# A nanobody against an Iris pallida DM2 domain

A helix-borne phenylalanine, with a methionine beside it, marks this site on the DM2 domain-containing protein from Iris pallida. The binder is a nanobody, numbered sequentially along its chain. All structures and binding effects here are computed, and none is measured.

Target: MYQYFLKFTCCCQTKGGSGGLSKVCSVLPELQAIVGEPTMARTQIVKQLWAYIRKNNLQDLANKRKIICSDELRLVFETNSTDMFKMNKLLAKHILPLERIKV

Starting nanobody: QVQLVESGGGLVQAGGSLRLSCAASERIDNLYSMGWFRQAPGKEREFVAAILLIGGIPDYADSVKGRFTISRDNNKNTISLQMNSLKPEDTAVYYCAAEDLLGYSDGDDPFDHWGQGTQVTVSS

Backbone model:
Amino acid sequence: MYQYFLKFTCCCQTKGGSGGLSKVCSVLPELQAIVGEPTMARTQIVKQLWAYIRKNNLQDLANKRKIICSDELRLVFETNSTDMFKMNKLLAKHILPLERIKV
Amino acid sequence: QVQLVESGGGLVQAGGSLRLSCAASERIDNLYSMGWFRQAPGKEREFVAAILLIGGIPDYADSVKGRFTISRDNNKNTISLQMNSLKPEDTAVYYCAAEDLLGYSDGDDPFDHWGQGTQVTVSS
Repeated sequence: MYQYFLKFTCCCQTKGGSGGLSKVCSVLPELQAIVGEPTMARTQIVKQLWAYIRKNNLQDLANKRKIICSDELRLVFETNSTDMFKMNKLLAKHILPLERIKV
Repeated sequence: QVQLVESGGGLVQAGGSLRLSCAASERIDNLYSMGWFRQAPGKEREFVAAILLIGGIPDYADSVKGRFTISRDNNKNTISLQMNSLKPEDTAVYYCAAEDLLGYSDGDDPFDHWGQGTQVTVSS
């Protein structure tokens, strides 16, 4: 539950204002296969992920918070299943700011 | 920077109810989830409840299931925690927390932003 994605200087914006979430990020190849575009705003990435999950019936029938990963989604999440609360940090690993700051 | 301000804490008799609110400065749509944690004196901070802001799906600690309800106020940058059937062991400082949409956080803490807390005291 307390798994962390590294605190970044890099993902999509300078200081996290609302305009920052409208700015596009680079999408790494594994997530790009899911959302369909090489650059995309964070809000749109999450919207497209949910569309993919619903289209492919990836929610567990007994526990709707549980996501059963497809082959493609397993490459992003690195697990066979996850829950909706954990997805955010897993997805964040697959986006970069367009200025590509690496440390 | 998102700033979180809790309200609604106070003193209540066992069996009573309180409603906590947490207002975000302006950008609740910049967030993935929000939630409530609590810390009693001498104890570690513990999870109480959280809500996904997309879809409104809640999660609760076992100790509060059936008694507490987390909700989002649709036209406000606010979440609420309705606390019913309160017990003395619910006495704690209650903190609002929020997770950035596709953000990252240091350490083991899943939440990026924290309020200053509001005291809830349940007397017998």

That phenylalanine is the target's F85. Each mutant is made from the baseline, the best design so far, and mutation names always refer to the nanobody.

## The CDR3 edge

S105W replaces a serine that grazes target K89. In a word, the prediction is neutral. The pose shifts and the tryptophan reaches target F8, to no net benefit.

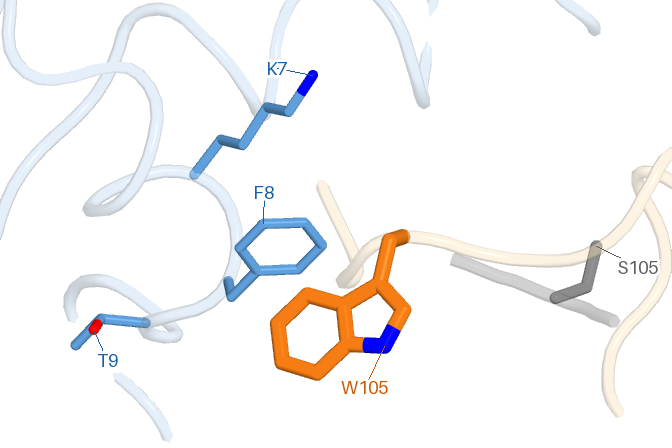
S105W near target F8, with the old side chain gray, the new one orange and target residues blue. Here and below, any dashes link polar atoms that lie close in one sampled model; some don't hold up in repeat predictions, and the text doesn't count them.

The next mutant pairs S105W with F111Y, at a phenylalanine lacking steady target contact. Its predicted affinity seems about the same as the baseline's. Neither new ring settles against the target, which may explain the indifference.

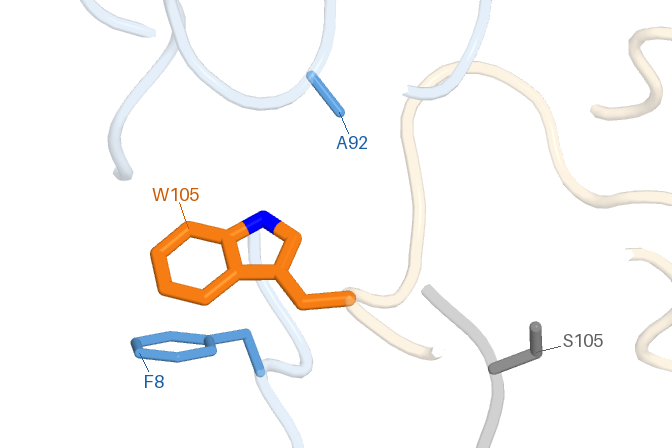
S105W with target F8 and A92.

Y104Q changes a tyrosine that also lacks a steady partner. This mutant is predicted to be the stronger binder and becomes the baseline. The glutamine hydrogen-bonds to the backbone of target A92 and I95, and binder S105 gains a hydrogen bond to target K89. A flexible amide probably suits this exposed backbone better than a ring.

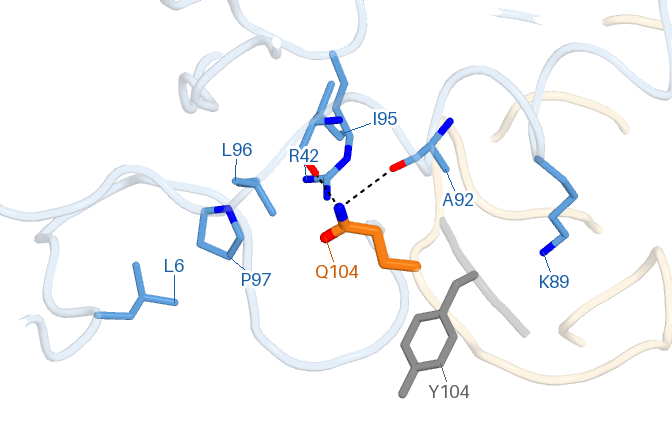
Y104Q with target K89, A92 and I95.

## The leucines of CDR2 and CDR3

L52R alters a leucine resting on target M84 and F85. The predicted result is much worse. No reliable pose emerges, plausibly because a charge is costly to bury against these nonpolar side chains.

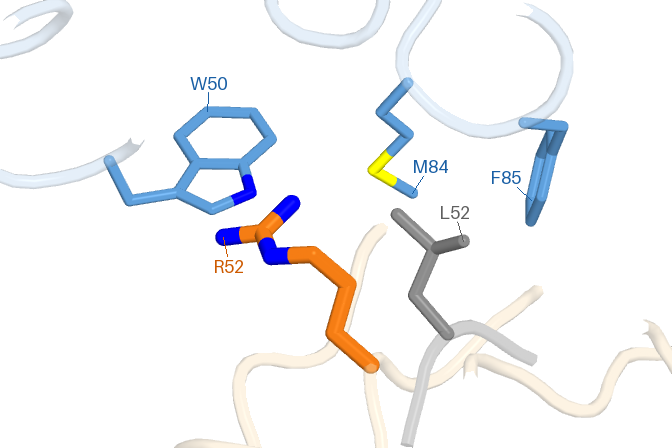
L52R with target W50, M84 and F85.

L102N replaces a leucine nestled among target R42, I45, V46, N88, L91 and I95. Modelled affinity appears lower than the baseline's. The pose shifts, and the asparagine hydrogen-bonds to target R42 and the backbone of C12 and Q13. These bonds apparently cannot repay the lost hydrophobic packing.

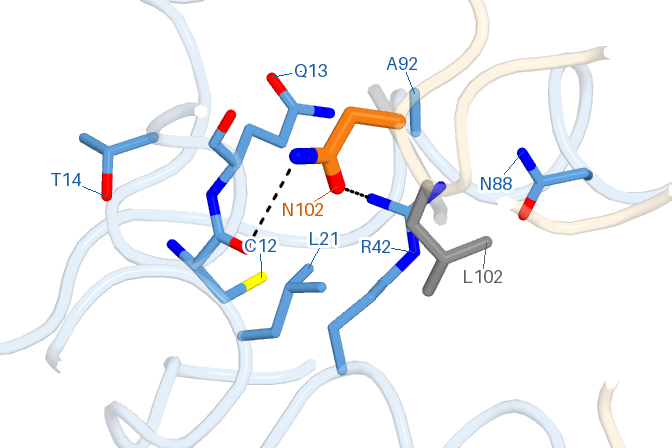
L102N with target C12, Q13 and R42.

L52M and L101Q come together, changing the leucine on target M84 and F85 and another on target R42, T43 and V46. The mutant is predicted to bind far more weakly. The methionine keeps its partners, but the glutamine leaves target V46 and touches L21, while binder L102 loses some packing. A disturbed CDR3 is a possible cause, though neither mutation is isolated.

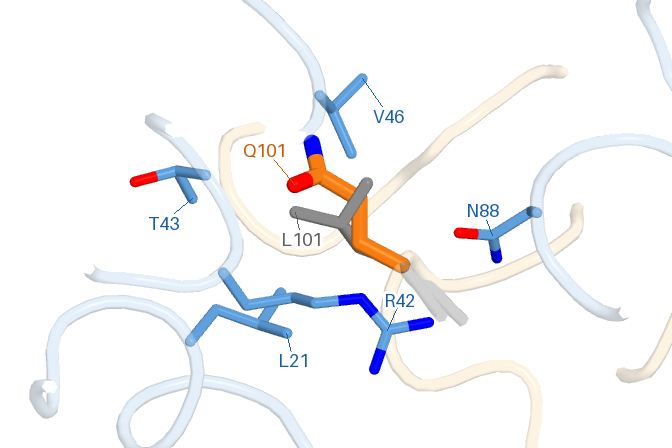
L101Q with target L21, R42 and T43.

L101Y changes that same CDR3 leucine, alongside D112V at an aspartate skimming target K89. In short, the prediction is much worse. The tyrosine lies against target L21 and V46, the valine finds no partner, and binder Q104 loses its bond to target A92. Either the bulky ring or the missing charge could be responsible.

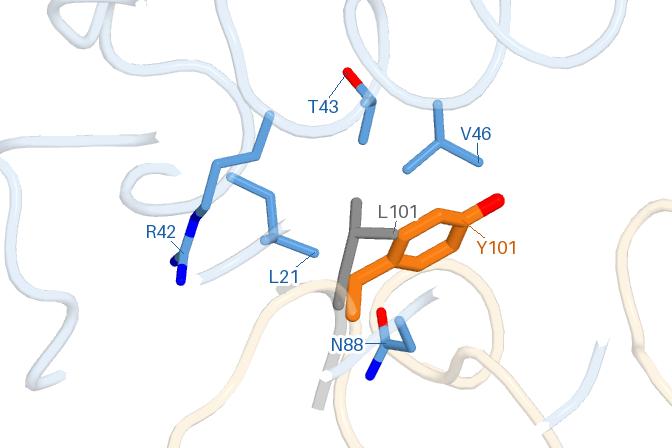
L101Y with target L21, R42 and V46.

## CDR1 and the target helices

E26L replaces a glutamate that brushes target S18 and G19. Computed affinity seems to fall below the baseline's. The leucine makes no steady contact, and distant binder L102 loses part of its hold. The local contacts do not explain this.

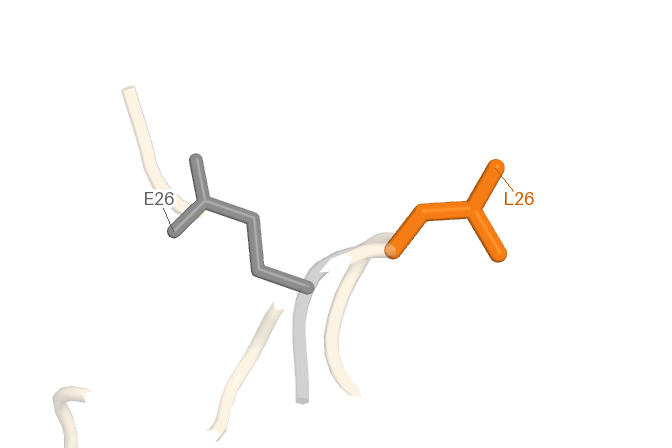
E26L, with no target residue close enough to draw.

Y32D removes a tyrosine that lies against target F85 and N88 and hydrogen-bonds to the M84 backbone. This mutant is predicted to be by far the weaker binder. It has no dependable pose, and a short, charged aspartate probably cannot supply the ring's reach or packing.

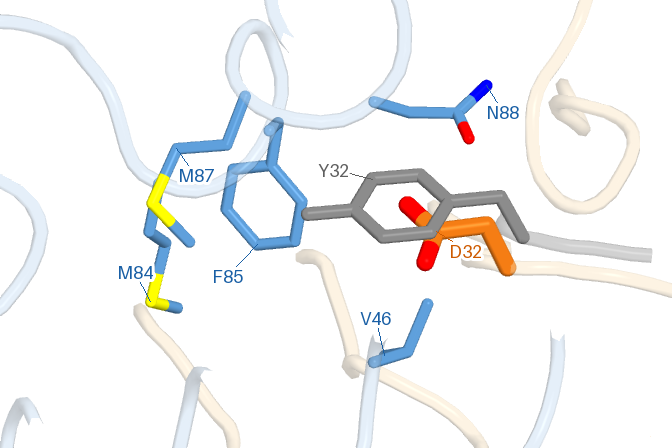
Y32D with target M84, F85 and N88.

Y32V changes the same tyrosine, together with L101W at the leucine on target R42, T43 and V46. The one-word prediction is worse. In a shifted pose, the valine touches only target N88, while the tryptophan takes over R42, L91 and I95, former partners of binder L102. Both the lost tyrosine bond and crowding in CDR3 may contribute.

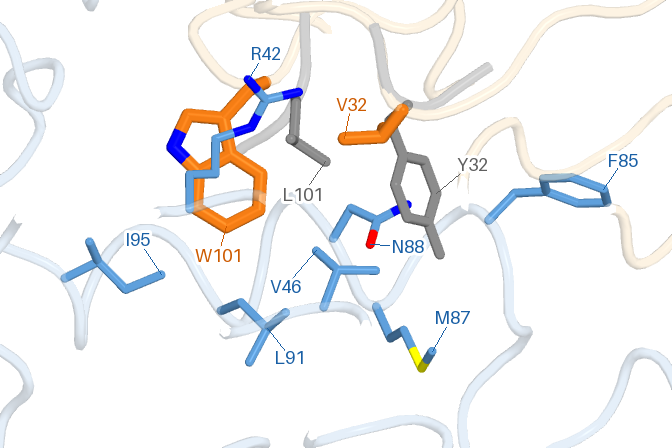
Y32V and L101W with target R42, N88, L91 and I95.

## CDR2 and its surroundings

I51P and I54R replace isoleucines that respectively graze target F85 and rest on target V46. Predicted affinity appears far below the baseline's. The model yields no trustworthy pose. Proline may distort the strand, or arginine may suit the nonpolar contact poorly.

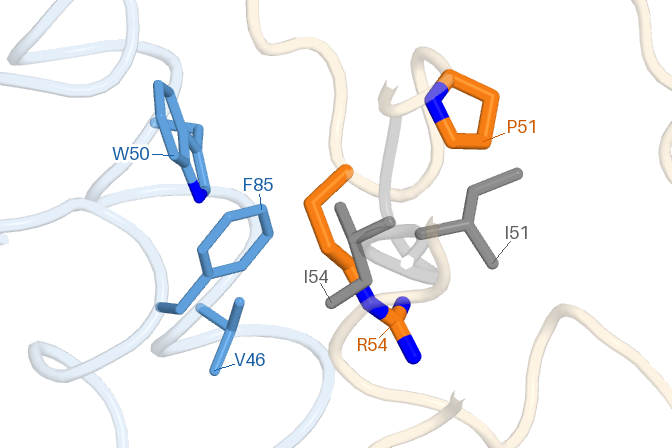
I51P and I54R with target V46, W50 and F85.

D59P removes an aspartate that touches target F85 and forms a salt bridge with R65, while S105G removes the serine bonded to target K89. The mutant is predicted to bind more strongly, and both mutations join the baseline. The pose shifts, setting the proline against target K64, R65 and M84 and bringing binder framework residue F47 onto R65. The glycine hardly contacts the target. New packing may outweigh the lost polar bonds, but the credit cannot be divided.

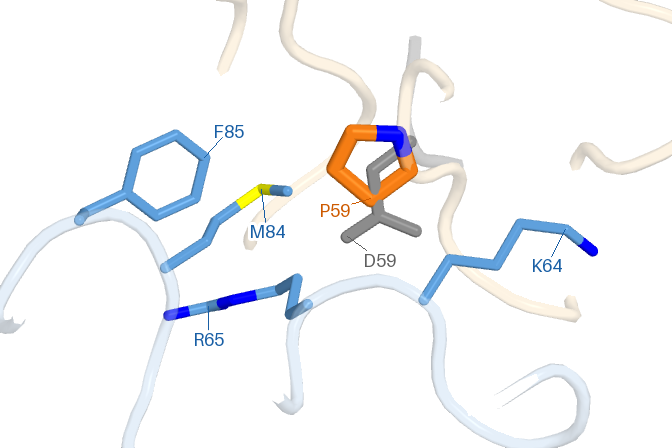
D59P with target K64, R65 and M84.

I57L changes an isoleucine now touching target Q59 and K64, and P59L replaces the new proline. The prediction comes out neutral. Binder L57 moves to target W50, and L59 meets target K64, R65 and F85. This looks like an even exchange of nonpolar contacts.

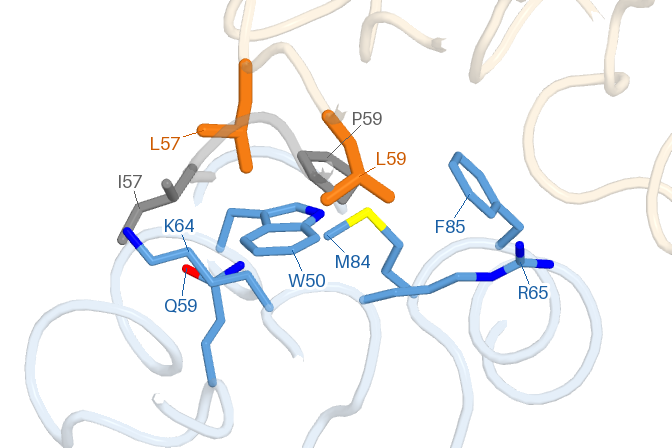
I57L and P59L with target W50, K64, R65 and F85.

## The F85 patch and the flanking loops

S33Y enlarges a serine touching target F85, and L102Q replaces the leucine among target R42, V46, L91, A92 and I95. Modelled affinity seems much lower than the baseline's. The tyrosine keeps F85 and bonds to its backbone, but the glutamine leaves the pocket and only skims target G19 and L21. As with L102N, an amide probably suits that pocket poorly, though S33Y may share the cost.

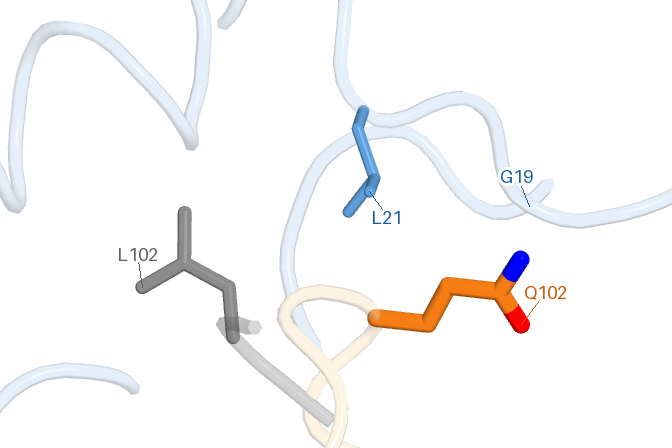
L102Q with target G19 and L21.

N30S shortens an asparagine resting on target L21, and G55V adds a side chain to a glycine just within reach of target W50 and R54. This mutant is the stronger binder in prediction, so both mutations are carried forward. The serine has little contact, while the valine and binder I57 settle against target W50. Covering that tryptophan is a plausible gain, although G55V is not tested alone.

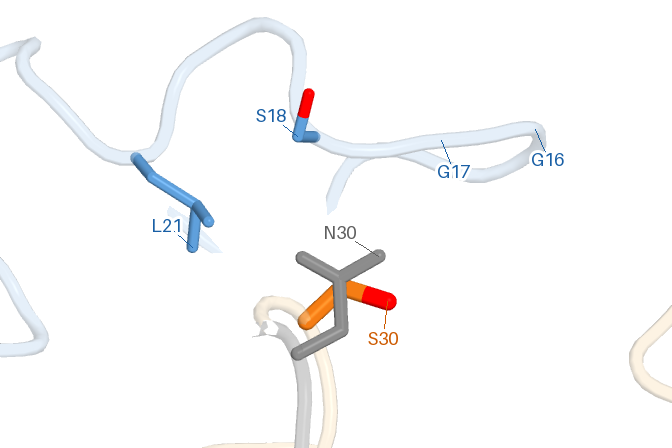
N30S with target S18 and L21.

S33R replaces the serine on target F85, and G105Y the glycine grazing target K89. Put briefly, the prediction is much worse. No convincing pose forms. Since position 105 tolerates tryptophan in earlier mutants, a large cation beside F85 is the likelier cause, though this is unproven.

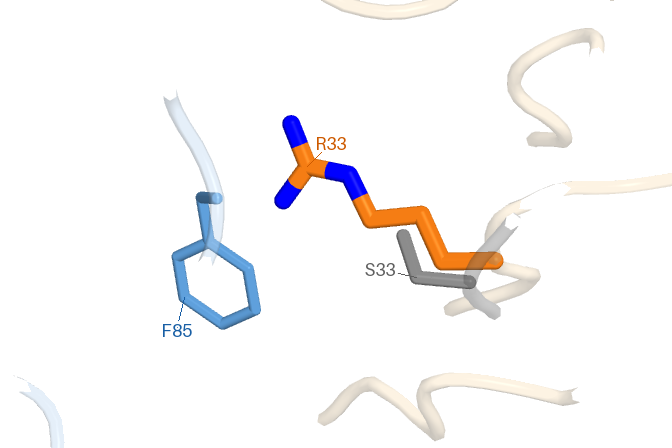
S33R with target F85.

G103I changes a glycine lightly touching target N88, K89 and A92, and F111I a phenylalanine now lying against target F85. Expected affinity appears lower than the baseline's. Binder I103 makes a backbone hydrogen bond to target K89, but I111 loses F85, and binder L102 loses its bond to target N88 and its contact with L91. Lost aromatic packing or a stiffer loop could account for it.

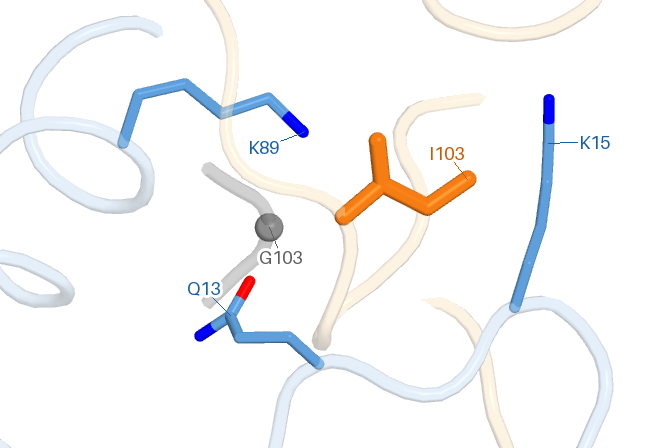
G103I with target Q13, K15 and K89.

## The whole interface

The best design carries N30S, G55V, D59P, Y104Q and S105G. It is predicted to bind far better than the starting nanobody, with a confidently modelled interface.

Final nanobody: QVQLVESGGGLVQAGGSLRLSCAASERIDSLYSMGWFRQAPGKEREFVAAILLIVGIPPYADSVKGRFTISRDNNKNTISLQMNSLKPEDTAVYYCAAEDLLGQGDGDDPFDHWGQGTQVTVSS

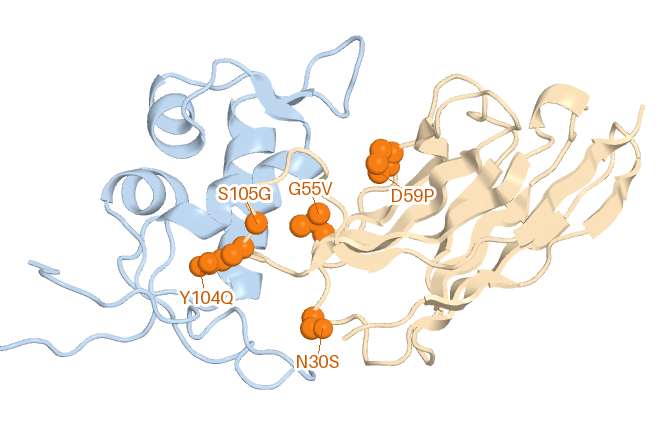
The final complex, with the target pale blue, the binder pale orange and the changed side chains as orange spheres.

The predictions favor a largely nonpolar enclosure for target M84 and F85, formed by binder F47, A50, L52, P59, P110 and F111, with a small S33. Binder position 32 prefers tyrosine, whose hydroxyl can reach the target's M84 backbone. Aliphatic side chains at binder positions 54, 55 and 57 suit the helix bearing target V46 and W50, and position 59 needs no salt bridge.

In CDR3, the predictions favor leucine at 102 for the pocket around target V46, L91 and I95, and no tested mutant supports replacing binder L101. Polar contacts belong nearby, with binder E99 bonded to target N88 and binder D112 paired with target K89. Glutamine is favored over tyrosine at 104, although its backbone bonds are not among the final contacts.

The changes to avoid are charges at binder positions 32 and 52, amides at 102 and, less certainly, large residues at 33 or arginine at 54. Extra bulk at 105 brings no predicted gain.